Q: What surface does this nanobody cover on its target, an SCP2 domain-containing protein from Bacillota?

Target: MTNEWRTEEVFQEIEKKLNEDPKPIEGMKAVYQYDLSGEDGATYQLHLADGTAKVEKGSPAEADCTLQMDAEDFKEMLLGNLNGTAAFMSGKLKIKGNIGMAMKLENVLRSYDVSQYR

Starting nanobody: QVQLVETGGGLVQPGGSLRLSCTASGFTSSDSFDNWVRQAPGKGLEWLSSIFVPDGFILYADSVKGRFTISRDNAKNTLYLQMNSLQPDDTAVYFCAKVISFGKGEPKIYWGQGTQVTVSS

Predicted structure:
Amino acid sequence: MTNEWRTEEVFQEIEKKLNEDPKPIEGMKAVYQYDLSGEDGATYQLHLADGTAKVEKGSPAEADCTLQMDAEDFKEMLLGNLNGTAAFMSGKLKIKGNIGMAMKLENVLRSYDVSQYR
Amino acid sequence: QVQLVETGGGLVQPGGSLRLSCTASGFTSSDSFDNWVRQAPGKGLEWLSSIFVPDGFILYADSVKGRFTISRDNAKNTLYLQMNSLQPDDTAVYFCAKVISFGKGEPKIYWGQGTQVTVSS
């Protein structure tokens, strides 16, 4: 019910929201990779540069930070139902690279209203 | 050897304040994501707050935002948690945890021994 949208659609909406209001990502230059598992899982990269965001499916570039979790947990994190640091401490979220970069991105993404995914 | 030691716990009345400290020793990396976590009796771990060293980026759980303040003295290698407006359900063992990233590999978590905070009603 709360996860009617597919992961690919969720990333397209994230890209849209970030580019509509790029203030929180101004000054960010990084490639984030999400390795999402489960039935609706896939690999996505979020490319942040020059106040813009671009989502790519797969891993076309070397990532600065990789976040690994179930696709359903990822959607719960975006909705604010799963705290990112708590997920990391419990093992639901695995991070390769700088954890501060991962947590900063999580905080940025939660600032956008994604409640329509419910 | 690496070590994290929490101090500052104790018994406090509702509405009171405490300041917890976590002193780190033996660590060679200056970059870390420092955390406060608590465990109430019979419950799992609850993350409270984080600060990234050295840039000072800070996060709080909604349950403590506005009441708790995380800070760090880099010269003393000490992490702090100022806790105000304490209530009985803040009673828990409080742990600090230091998360250190090594390049693009998996970060490693180091835990302190915990310090007891008891808020009597």
């Amino acid at each position: 019910m709360t996860n009617e949208w597919r992961t690919e659609e969720v990333f397209q909406e994230i890209e849209k929201k970030l580019n509509e209001d790029p203030k929180p990502i101004e000054g960010m230059k990084a490639v984030y990779q999400y390795d999402l598992s489960g039935e609706d899982g896939a690999t996505y990269q979020l490319h942040l540069a020059d106040g813009t965001a671009k989502v790519e499916k797969g891993s076309p570039a070397e990532a600065d930070c990789t976040l690994q979790m179930d696709a359903e947990d990822f959607k719960e994190m975006l909705l604010g139902n799963l705290n990112g640091t708590a997920a990391f401490m419990s093992g639901k979220l695995k991070i390769k690279g700088n954890i501060g970069m991962a947590m900063k991105l999580e905080n940025v993404l939660r600032s956008y209203d994604v409640s329509q995914y419910r | 050897q690496v070590q994290l030691v929490e101090t500052g716990g104790g018994l406090v009345q509702p509405g009171g304040s405490l300041r917890l400290s976590c002193t780190a020793s033996g660590f060679t990396s200056s970059d870390s994501f420092d955390n406060w976590v608590r465990q109430a009796p019979g419950k799992g771990l609850e993350w409270l707050s984080s600060i990234f060293v050295p840039d000072g980026f800070i996060l709080y759980a909604d349950s403590v935002k506005g009441r708790f303040t995380i800070s760090r003295d880099n010269a003393k290698n000490t992490l702090y948690l100022q806790m105000n407006s304490l209530q009985p359900d803040d009673t828990a063992v409080y742990f600090c945890a230091k998360v250190i990233s090594f390049g693009k590999g998996e970060p490693k978590i180091y835990w302190g021994q915990g310090t007891q905070v008891t808020v009597s009603s």

A: It covers a largely hydrophobic helical patch, a neighbouring strand and nearby loops. The structures are computed, and every binding outcome is judged from them rather than measured. Numbering runs sequentially along each chain.

Q: What does I58K do in the binder's CDR2?

A: I58 has no steady target contact. The change is predicted to be tolerated, leaving binding about the same, and the start remains the current lead. Lysine also finds no partner, which may explain this, though binder N35 loses target M89.

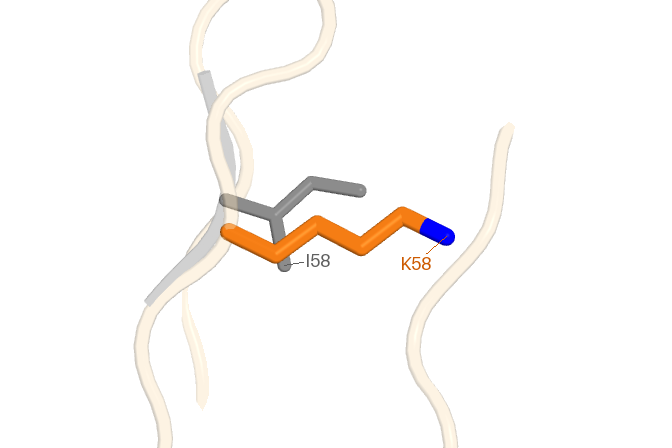
I58K has no target residue near enough to draw; close-ups show old side chains gray, new ones orange and target residues blue. Dashes in these pictures mark polar contacts in a single prediction; some don't hold up in repeat predictions, and the text doesn't count them.

Q: And F52Y with P107I?

A: F52 rests on target G100, and P107, in CDR3, on target F88 and I95. The pair is predicted to impair binding. No reliable pose emerges, so neither enlargement can be singled out.

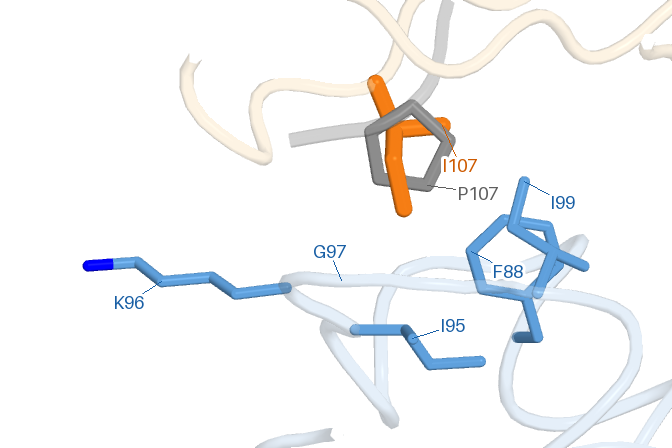
P107I beside target F88, I95 and I99.

Q: What about F52E?

A: Replacing the ring over target G100 is predicted to improve binding, and this variant becomes the current lead. E52 forms a salt bridge with target K104, a plausible source of the gain.

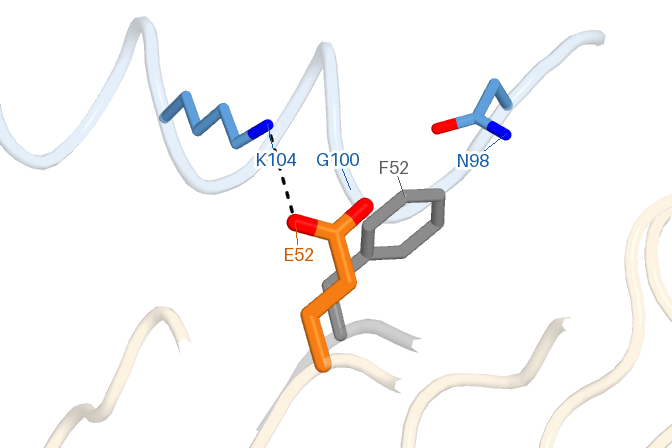
F52E with target N98, G100 and K104.

Q: How does P107V fare on that background?

A: Here the proline lies against target F88. Valine is predicted to be severely damaging. The model cannot place this variant confidently; losing proline's rigidity may unsettle this version of CDR3.

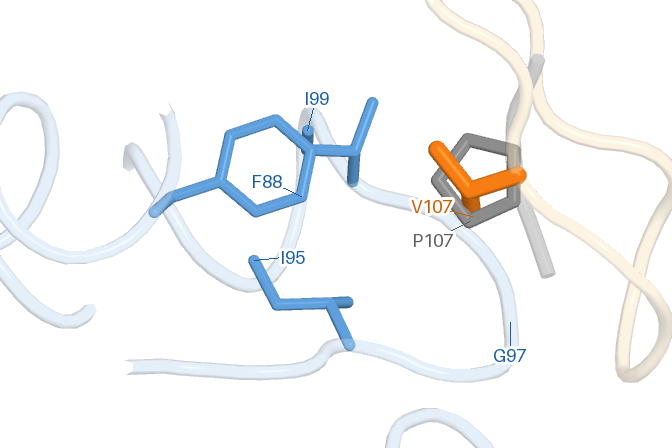
P107V near target F88, I95 and I99.

Q: What of S101L plus I109Y in CDR3?

A: S101 hydrogen-bonds to the backbone of target I99, while I109 contacts target F88. The combination is predicted to diminish binding sharply, with no dependable pose. Leucine lacks serine's hydroxyl and tyrosine needs more room, so either could be responsible.

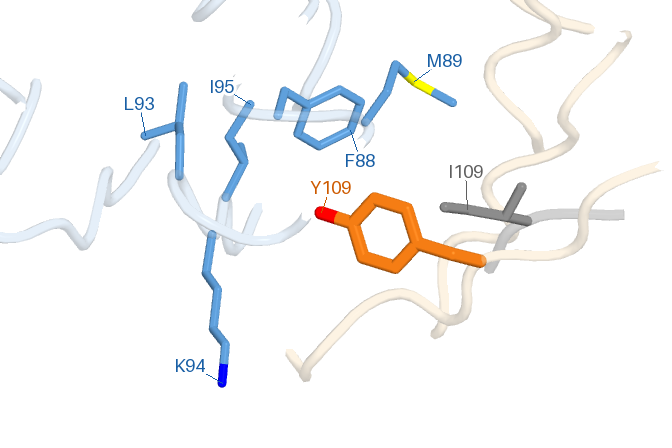
I109Y with target F88, M89 and I95.

Q: And F57I with L59P in CDR2?

A: F57 lies on target K104 and N107; L59 grazes target T85, M103 and N107. This variant is predicted to impair binding greatly. Its placement is uncertain, but ring loss or backbone distortion by proline could contribute.

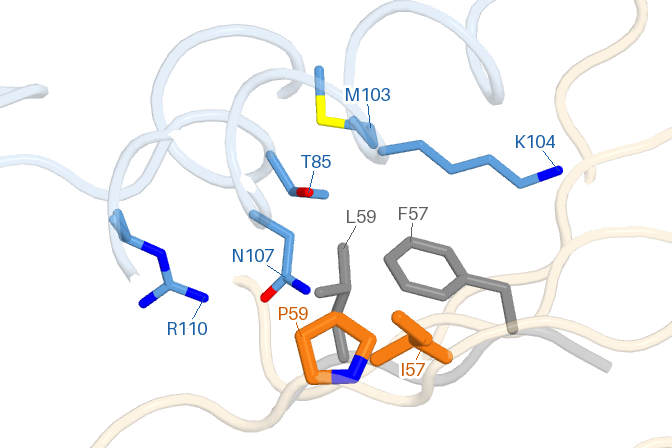
F57I and L59P laid onto the earlier pose, near target T85, M103, K104 and N107.

Q: What does F57L do alone?

A: Exchanging the ring against target K104 and N107 is predicted to diminish binding. Leucine keeps the lysine contact but loses N107, suggesting that the broader ring spans this surface better.

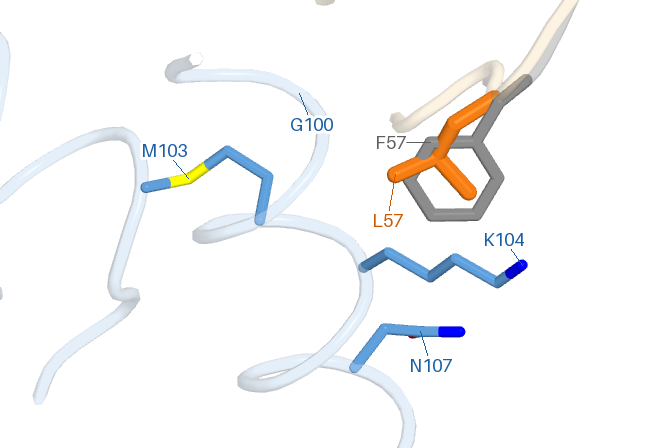
F57L beside target M103, K104 and N107.

Q: How about F57M with G103L?

A: F57 has those same partners, and G103, in CDR3, brushes target G97 and N98. Together the changes are predicted to be highly damaging. No convincing pose results; the missing ring or a crowded loop might be why.

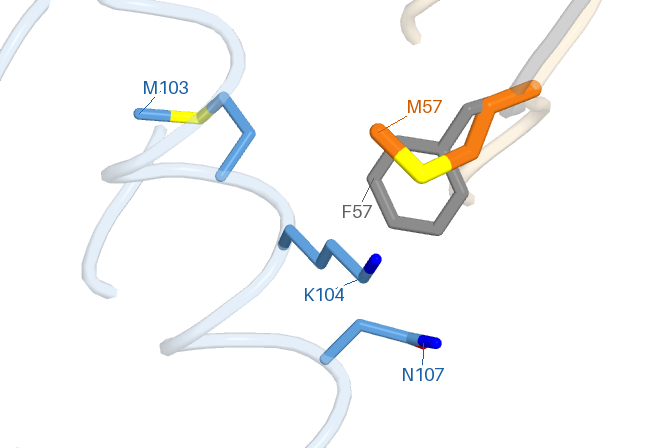
F57M facing target M103, K104 and N107.

Q: What happens with E52D and G105Q?

A: E52 pairs with target K104, and G105 shares a backbone hydrogen bond with target G97. The variant is predicted to boost binding, so both changes enter the current lead. D52 loses the salt bridge and only skims target G100. Q105 keeps its backbone bond, while binder K104 loses its own to G97. These contacts don't explain the gain.

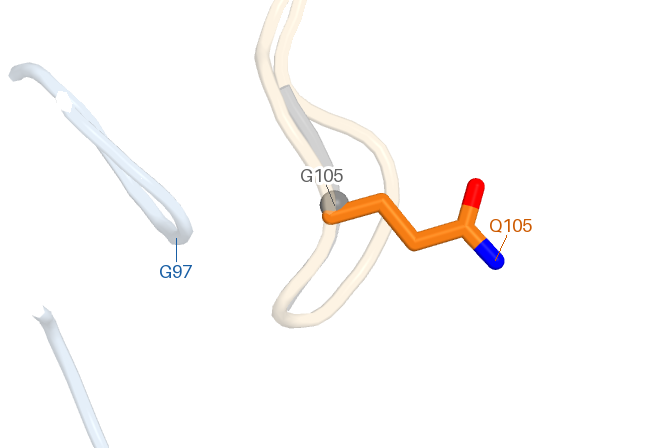
G105Q next to target G97.

Q: And N35R with P107R?

A: N35, in CDR1, meets target M89, and P107 meets target F88. The arginines are predicted to impair binding severely. There is no trustworthy pose, but long, charged side chains probably suit this hydrophobic patch poorly.

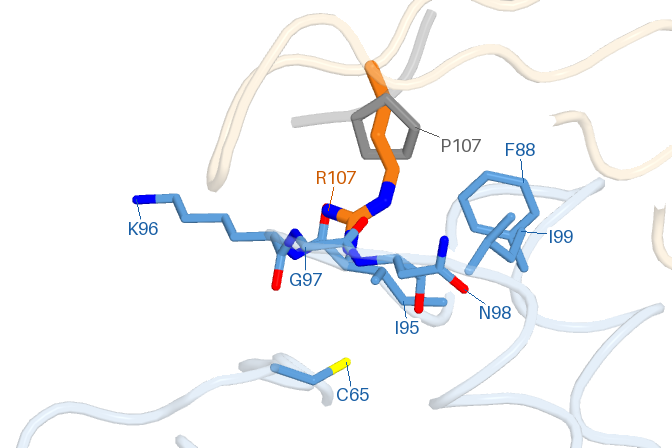
P107R laid onto the earlier pose, near target F88, I95 and I99.

Q: What does D52L bring?

A: D52 makes only glancing contact with target G100. Leucine is predicted to be advantageous and joins the current lead. It settles against G100, while binder P107 shifts from target F88 to I95. A nonpolar side chain may cover the exposed glycine better than a short, unpaired acid.

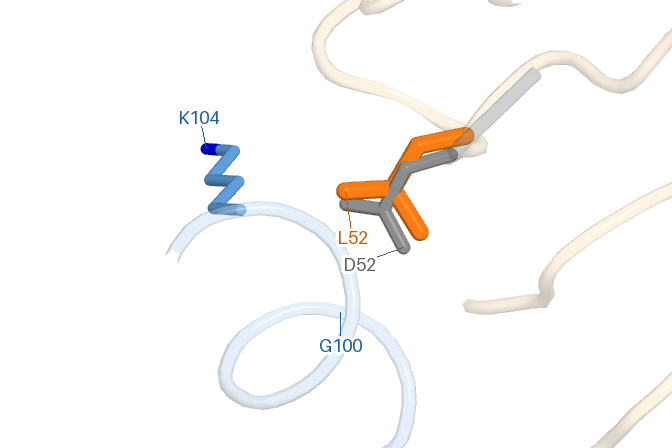
D52L with target G100 and K104.

Q: How does F33I fare in CDR1?

A: F33 nestles against target T85, I99 and M103. The change is predicted to diminish binding greatly. Isoleucine loses T85, and although binder F57 and L59 gain target M103 and P107 regains target F88, that apparently cannot replace the ring's fit.

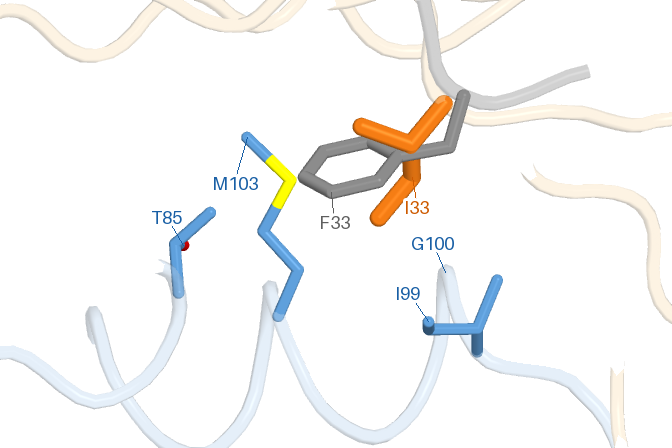
F33I among target T85, I99 and M103.

Q: And F33W with E106D?

A: F33 occupies that same site, and E106 leans on target K96. This pair is predicted to be very damaging. W33 loses target T85, though D106 adds a salt bridge to K96 and binder P107 regains target F88. Tryptophan may fit poorly, but its effect isn't isolated.

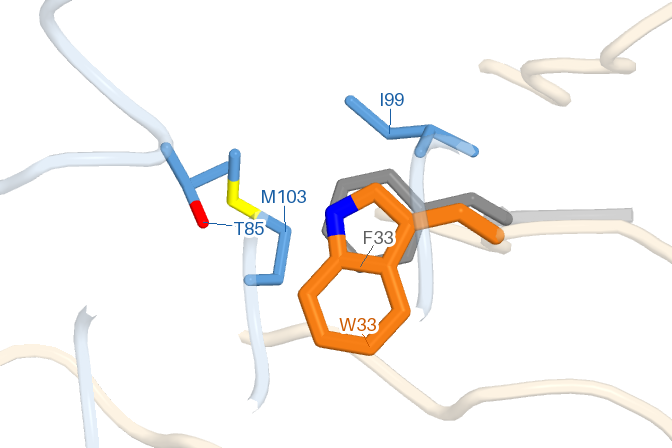
F33W against target T85, I99 and M103.

Q: What about F57S with K104E on the binder?

A: F57 covers target K104 and N107, while the binder's own K104 forms a salt bridge with target E62. These changes are predicted to impair binding heavily. The pose is unresolved; ring loss and repulsion between acids are both plausible causes.

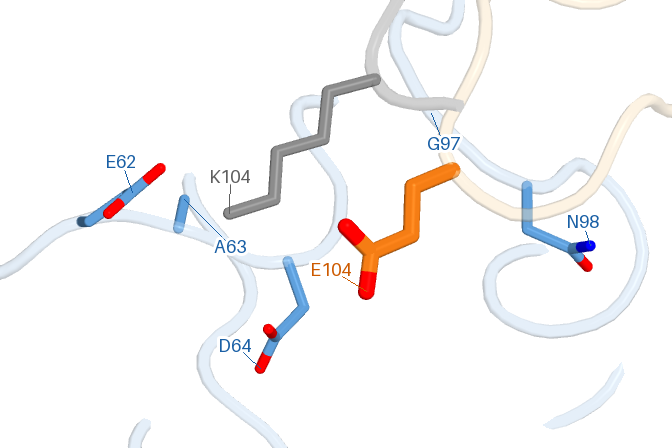
Binder K104E near target E62, A63 and D64.

Q: What do V99A and P107V do together?

A: V99, in CDR3, touches target F88 and I99, and P107 touches target I95. The pair is predicted to improve binding and is carried into the current lead. A99 keeps only F88, while V107 contacts all three and forms a backbone hydrogen bond with I95. Binder F33 also reaches F88.

Valine has the backbone NH that proline lacks. Since P107V was predicted to be severely damaging earlier, alanine may make room for it, though binder positions 52 and 105 also differ now.

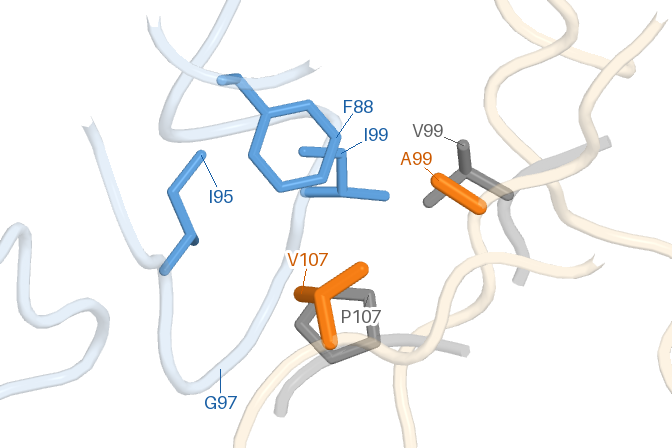
P107V and V99A with target F88, I95 and I99.

Q: And V107I?

A: V107 sits against target F88, I95 and I99, bonded to the I95 backbone. Isoleucine is predicted to diminish binding. All those contacts persist, so they don't explain the result; space may simply be tight.

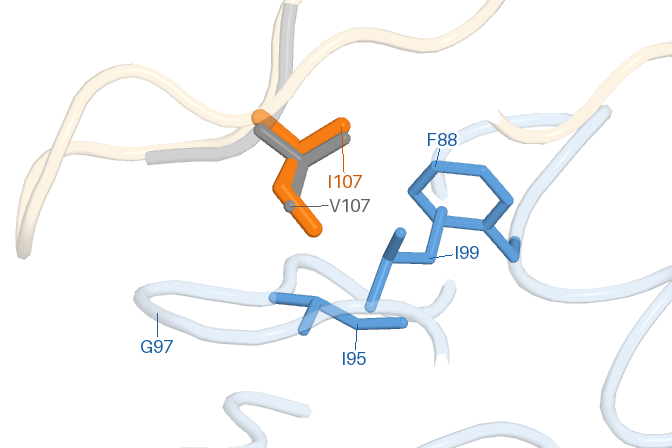
V107I beside target F88, I95 and I99.

Q: What about the reversions A99V and Q105G?

A: A99 contacts target F88, and Q105 bonds to target G97 through their backbones. Reverting both is predicted to be damaging. G105 keeps that bond and V99 regains target I99, but binder V107 loses I99 and F33 loses F88. The valines may compete for space, although Q105G could contribute.

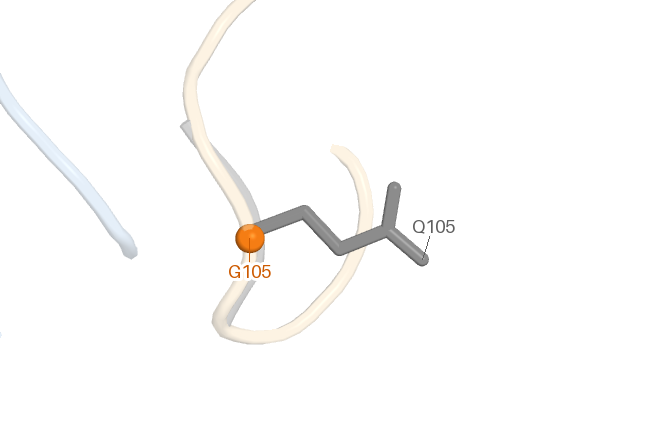
Q105G, with no target residue near enough to draw.

Q: Which design comes out best overall?

A: The one carrying F52L, V99A, G105Q and P107V. Together they are predicted to boost binding greatly over the start, with a confidently modelled interface.

Final nanobody: QVQLVETGGGLVQPGGSLRLSCTASGFTSSDSFDNWVRQAPGKGLEWLSSILVPDGFILYADSVKGRFTISRDNAKNTLYLQMNSLQPDDTAVYFCAKAISFGKQEVKIYWGQGTQVTVSS

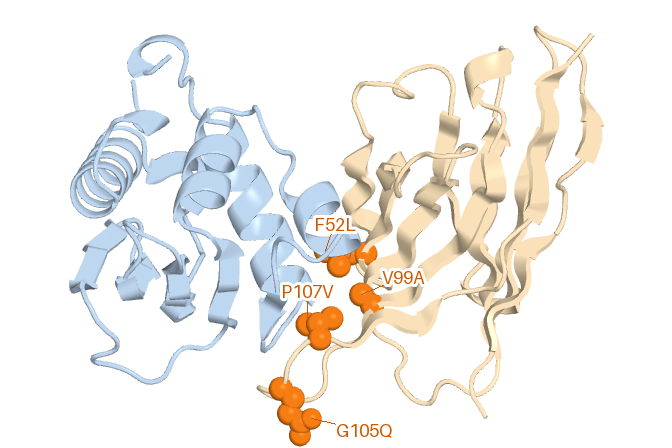
The final complex, with the target pale blue, the binder pale orange and changed side chains as orange spheres.

Q: So what does this target want from a binder?

A: The predictions favor closely fitted nonpolar side chains around target F88, I95 and I99: binder F33 and I109, with valine at 107 alongside a small alanine at 99. Framework V37, W47 and W111 join binder N35 over target M89. In CDR2, they favor leucine at 52 over target G100 and phenylalanine at 57 against target N107.

Polar contacts border this core. Binder D55, K104 and E106 pair with target K104, E62 and K94 respectively, while binder S101 and the backbones of Q105 and V107 hydrogen-bond to the target's backbone.

The predictions disfavor replacing the phenylalanines at 33 or 57, or enlarging 107 beyond valine. On the weaker evidence of paired changes, they also discourage arginine at 35, proline at 59, an acid at 104 and extra bulk at 101, 103 or 109.